Minibinder design against a Paenibacillaceae PadR domain

The site on this target, a PadR N-terminal domain-containing transcription regulator from Paenibacillaceae, posed a problem of mixed chemistry. Tyrosine rings lay among lysine, glutamine and glutamate side chains, so a binder had to cover aromatic surface while accommodating polar groups. All structures and binding effects described here were computed, and none was measured.

Target sequence: MIPLLILGLLKDCGQSSAYELLNVFKERDYRYLVHMTKGSLYYNLQKLAGEGLVQLVEVVSVNNYPEQYIYEITPQGNEHFTSLMAKYSLQTDDITLAFYMTTLFAHQYDPGQFKSAVAVQMEQTRRKIAEIDHVLDAKQDRIYDTAKSMMNNVRAHHELNLKWFQVLLEQ

Starting binder, 63 residues: MSLLDIDYETIAKMGEPGRALNFALHHGLEAMKDPAKAEALRAELREYFTDEQVEEFFRNFPQ

Here is the predicted structure of the unmutated complex.
């Protein structure tokens, strides 16, 4: 996923540094859609550059500031973007949660600890919903319809999980 | 603290340690392919960071 994200952001933003891409990722709230560390972005940029899918255009050095490496997508990178889009378009993901394993074996676990864990999951899930609602309230007119659709789908999954956790508490 | 999670603005304020870390972030893949470059990069980072921080960088960078 991270290679497709980088190629897509470079197509959208043009020539960019890792710093600029990380800022776009943060500003657009993509953390709710994709898990990515800062290190992973640097690693994947270098990998894509070694594969000829992006290229280093310039290294900018300003007094007292670390060098910034400016990348752009190549024609081969554009072709790879299209290939990855096609690949993921044919992929249907399973719905799996780590908490499914906790629930599957709950009868082998302390009942009080399990119910406390469910309560923690509900609290954390409510926080995730509130964060998404805040983004939608603040930025609804400034985000693409497809991004809004994805955020609403993520929100709906969290709401469904809250209903499931409530059932677990009542048992 | 993970060296891989330090943002650019913080790196910029660190002076020489920040320049070493920035170099490592931009050349880390090359270093992982070449043991001599990995050793040289470790030595440079150890001038400024703890052994634990440096080894965590190398362990987690290729994820």

Each candidate was made from, and compared with, the parent sequence, meaning the best design up to that point. All mutations were in the binder.

Candidate 1. L29E was expected to lower affinity sharply. In helix 2, L29 had rested against target Y43, Q46 and K47, with a backbone hydrogen bond to Q46. The glutamate variant could not be placed reliably, suggesting that this patch needed nonpolar cover more than a charge partner for the lysine.

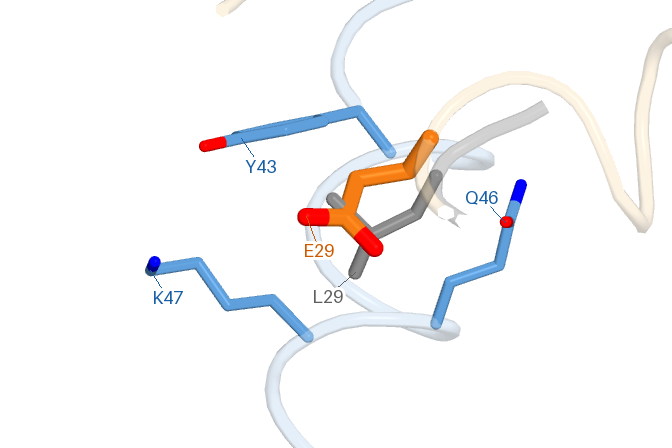
L29E beside target Y43, Q46 and K47, with the old side chain gray, the new one orange and target residues blue. Dashes in these pictures mark polar contacts in a single prediction; a bond that most other predictions lack is treated as absent in the text.

Candidate 2. With Y8D, the modelled binder held the target less firmly. Y8, in helix 1, had nestled among target Y19, Y65, P66 and Q68, hydrogen bonding to Q68 and the P66 backbone. Aspartate gave no dependable binding geometry, probably lacking the ring's reach and surface.

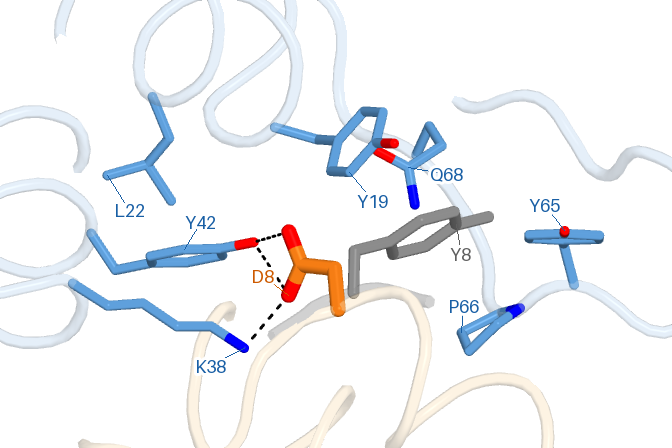
Y8D with target residues including Y19, Y65, P66 and Q68.

Candidate 3. The binder with H26N was a much stronger predicted hit than the parent sequence. Asparagine lay against target Y42 and Y69, as histidine had. Elsewhere, binder E9, H27 and F61 gained packing with target Y19, Y69 and G39, respectively. The smaller amide may have let the surfaces settle together. H26N was carried forward.

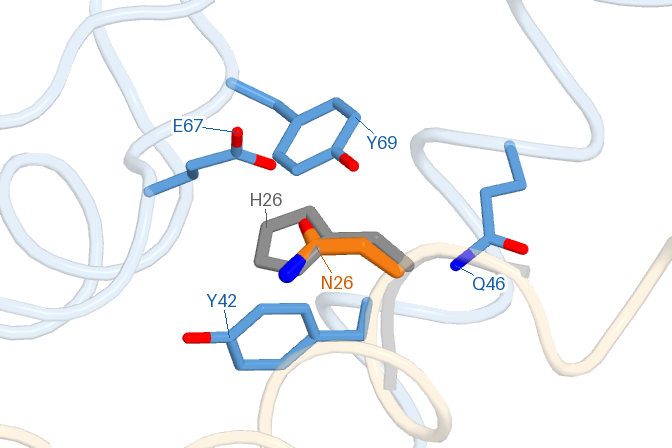
H26N with target Y42, Q46, E67 and Y69.

Candidate 4. For E30A with P62G, the computed call was better. Position 30, in helix 2, only grazed target Q46 before and after. In the C-terminal loop, P62 had leaned on target Y43, whereas glycine just brushed G39, S40 and Y43. A freer backbone or the lost charge may have helped, but neither mutation was tested alone. Both were kept.

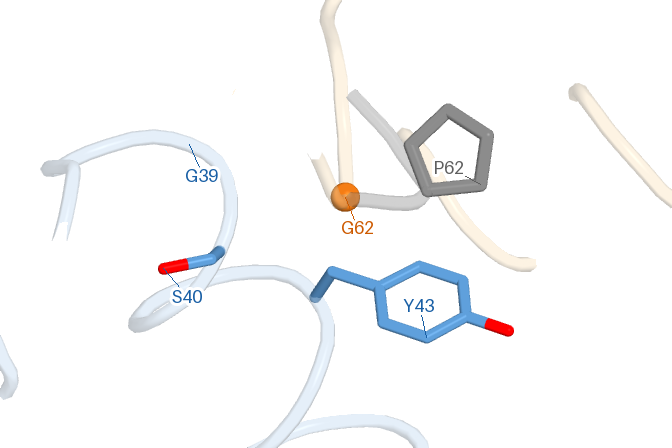
P62G with target G39, S40 and Y43.

Candidate 5. Given Y8K, predicted binding dropped steeply. No trustworthy complex emerged once the tyrosine between target Y19 and P66 was replaced. Both charges had now fared poorly here, which pointed to a need for the ring and its hydroxyl.

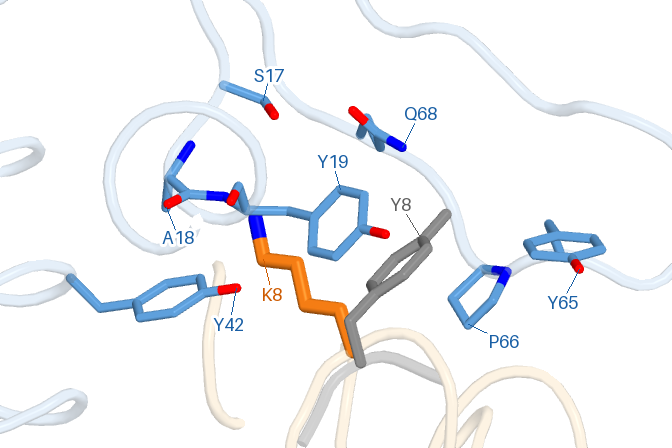
Y8K laid onto the earlier design's pose, with target residues including Y19, Y65, P66 and Q68.

Candidate 6. A12F with L25Q, compared with the parent sequence, was predicted to reduce affinity greatly. F12, in helix 1, met target Y65 and P66 as alanine had. In helix 2, Q25 retained contact with target Y42 and the backbone bond to Q46, but traded leucine's packing against K38 for a hydrogen bond. Crowding at 12 or polarity at 25 could have been responsible.

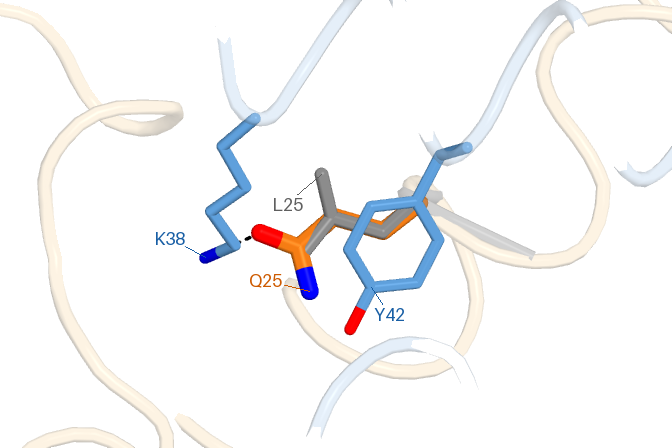
L25Q with target K38 and Y42.

Candidate 7. L4Q was expected to lower affinity substantially. L4, in the N-terminal loop, had only skimmed target K38 and G39. Glutamine pressed against G39 and hydrogen bonded to its backbone, but binder Y8 lost its bond to target Q68, and binder E9 its packing with target Y19. The new bond may have pulled helix 1 out of position.

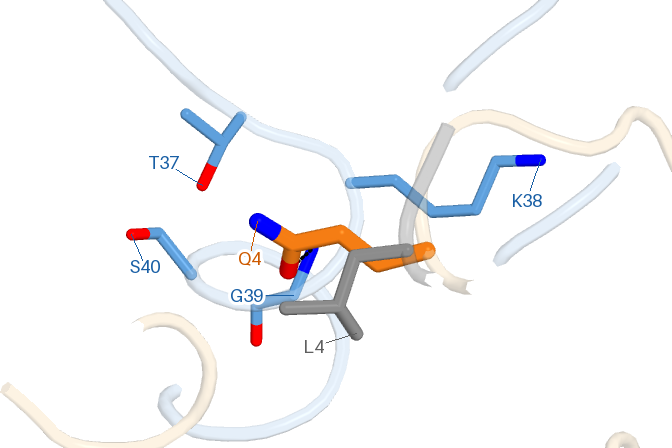
L4Q with target T37, K38, G39 and S40.

Candidate 8. With L29Y, the modelled binder held the target more firmly. Tyrosine preserved leucine's contacts with target Y43, Q46 and K47, including the backbone bond, although binder N26 lost its own backbone bond to Q46. A broad, uncharged ring plausibly covered this patch better than leucine or glutamate. L29Y joined the parent sequence.

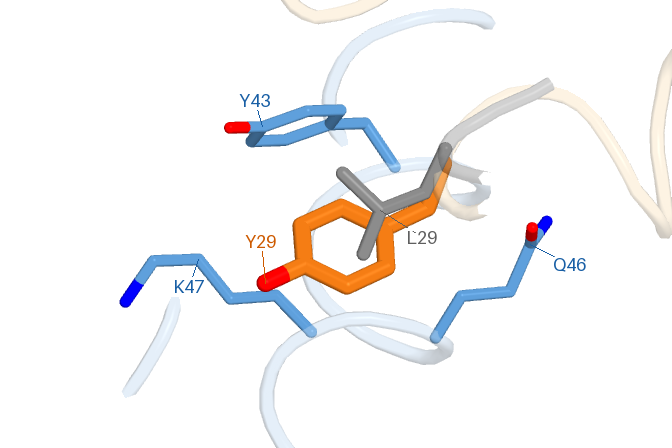
L29Y with target Y43, Q46 and K47.

Candidate 9. The binder with H27G was a far weaker predicted hit. H27 had lain against target Y69, and with glycine the complex could not be modelled with confidence. Removing the side chain may have both uncovered Y69 and loosened helix 2.

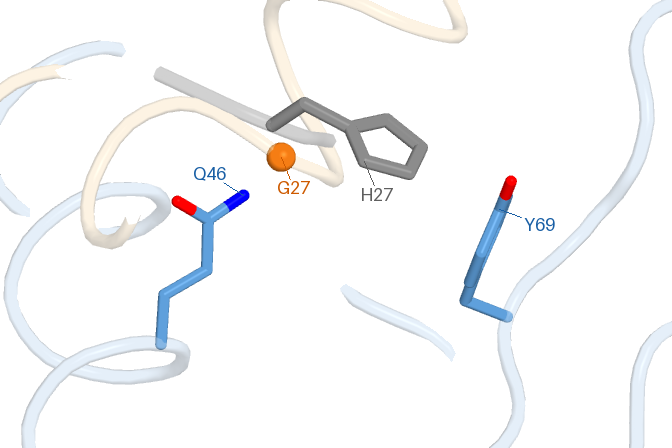
H27G with target Q46 and Y69.

Candidate 10. For N26K, the computed call was much worse. Lysine stayed against target Y69 and gained a salt bridge to E67 and a backbone bond to Q46, but left Y42. Binder E9 exchanged packing with target Y19 for a hydrogen bond to Y65, and binder I11 lost target P66. The long side chain apparently shifted the interface at a cost the salt bridge did not repay.

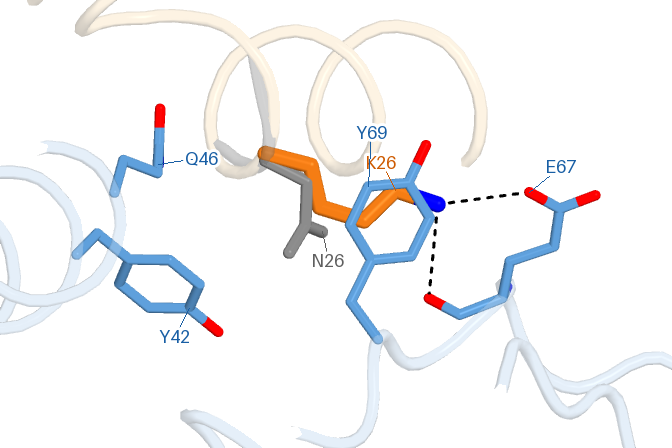
N26K with target Y42, Q46, E67 and Y69.

Candidate 11. Given N26L and F61A, predicted binding fell heavily. N26 had contacted target Y42 and Y69, while F61, in the C-terminal loop, had covered G39, Y42 and Y43. The variant had no reliable placement. Disturbing Y42 from both positions was a possible cause, though the effects could not be separated.

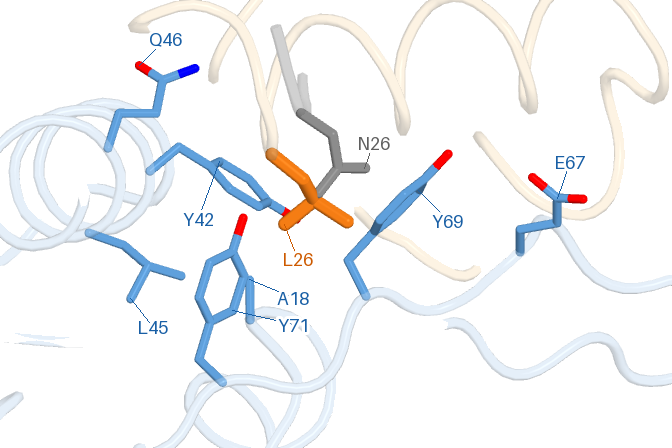
N26L with target residues including Y42, Q46, E67 and Y69.

Candidate 12. N26L with G62N was predicted to reduce affinity. L26 touched target E67 and Y69 and gained a backbone bond to Q46, but, like lysine, lost Y42. N62 lay against target Y43 and gave up the backbone bond that G62 by then made with G39, while binder F61 gained one with target S40. Either mutation might have caused the decline.

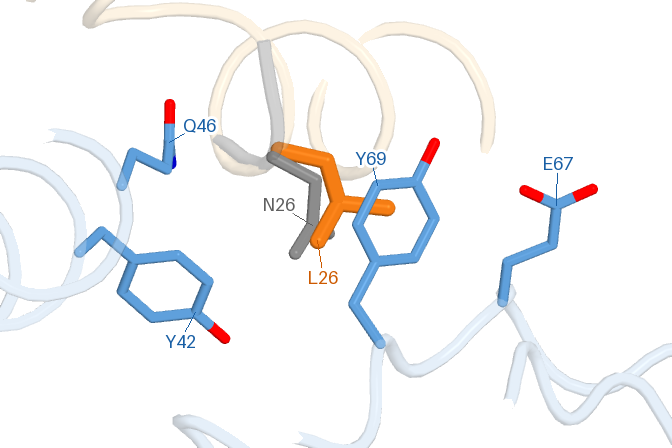
N26L with target Y42, Q46, E67 and Y69.

Candidate 13. L25M was expected to leave affinity intact. Methionine reproduced leucine's packing against target K38 and Y42 and its backbone bond to Q46, so either nonpolar chain seemed adequate. The parent sequence kept leucine.

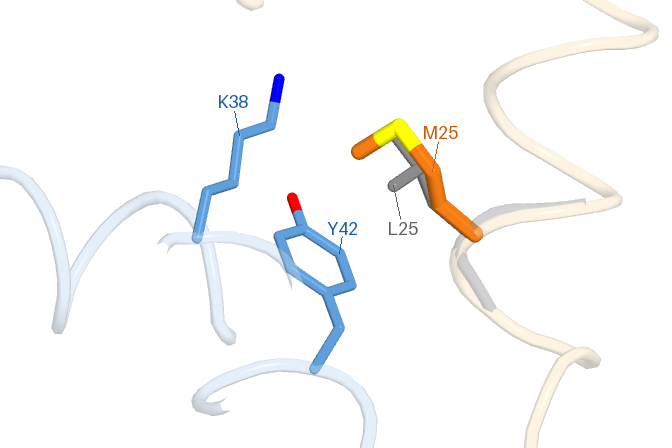
L25M with target K38 and Y42.

Candidate 14. With I6Q, the modelled binder held the target about as firmly. Both residues at this loop position bonded to target K38 through their backbone, which probably made the side chain unimportant. The mutation was not retained.

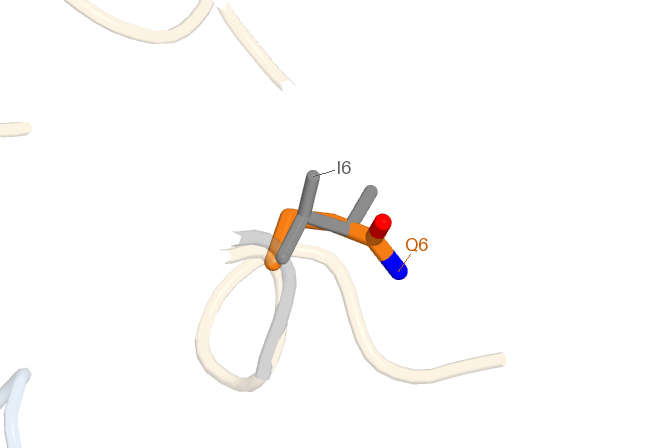
I6Q, with no target residue close enough to be drawn.

Candidate 15. The binder with I11E was a predicted hit comparable to the parent sequence. This helix 1 position swapped packing against target P66 for a salt bridge to K38, and gain and loss appeared to cancel. Isoleucine stayed.

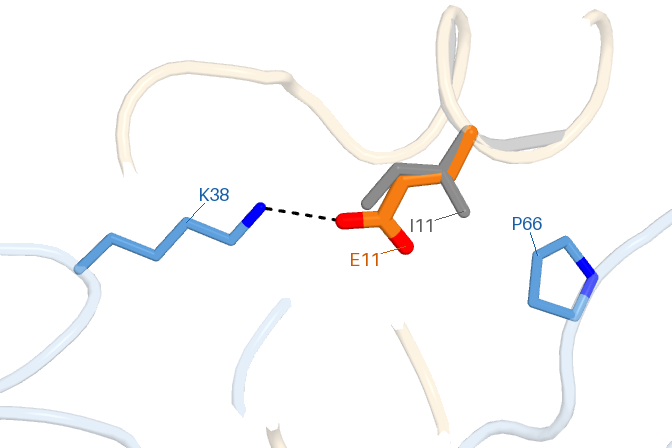
I11E with target K38 and P66.

Candidate 16. For F61V, the computed call was far worse. Where phenylalanine had spanned target G39, Y42 and Y43, valine scarcely reached Y43, and binder G62 lost its backbone bond to G39. New backbone bonds from binder N26 and H27 to target Q46 did not compensate. The large ring seemed necessary to fill this space.

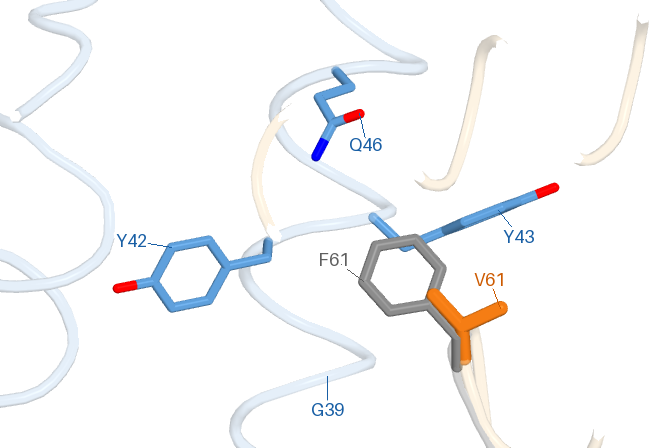
F61V with target G39, Y42, Y43 and Q46.

Candidate 17. Given H27N, predicted binding stayed level. Asparagine hydrogen bonded to target Y69 in place of histidine's packing. Set beside the glycine result, this suggested that either way of engaging Y69 sufficed. Histidine was retained.

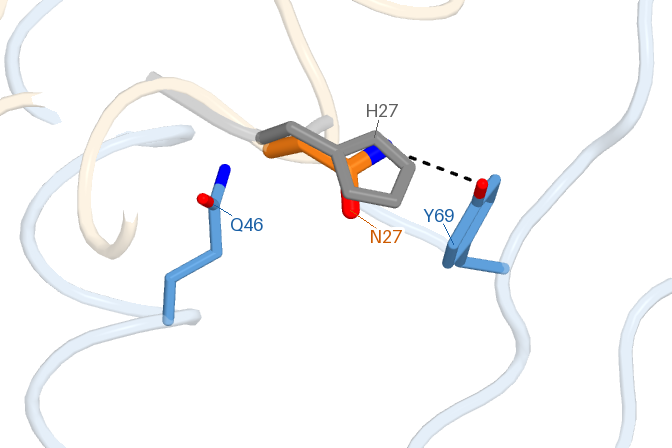
H27N with target Q46 and Y69.

The best design was candidate 8, carrying H26N, L29Y, E30A and P62G. It was predicted to bind far better than the starting binder, with a confidently modelled interface.

Final binder: MSLLDIDYETIAKMGEPGRALNFALNHGYAAMKDPAKAEALRAELREYFTDEQVEEFFRNFGQ

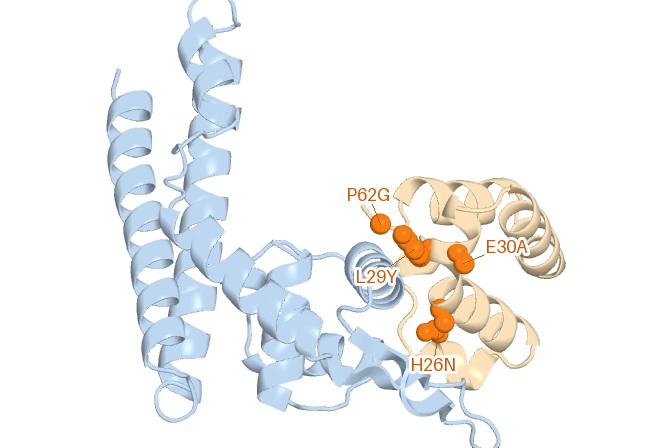
The whole final complex, with the target pale blue, the binder pale orange and side chains that differ from the start as orange spheres.

Overall, the predictions favored three aromatic anchors on the binder: Y8 against target Y19, P66 and Q68; Y29 over target Y43, Q46 and K47; and F61 across target G39, Y42 and Y43. They also favored a compact asparagine at binder position 26, touching target Y42 and Y69, and a side chain at 27 able to engage Y69. Leucine or methionine served at 25, and A30 with G62 helped as a pair. Positions 6 and 11 tolerated the polar replacements tried.

The predictions disfavored charge at binder positions 8 and 29, a small residue at 61, glycine at 27, lysine at 26, glutamine at 4, and F12 combined with Q25. A new hydrogen bond or salt bridge brought no predicted gain when it displaced existing packing.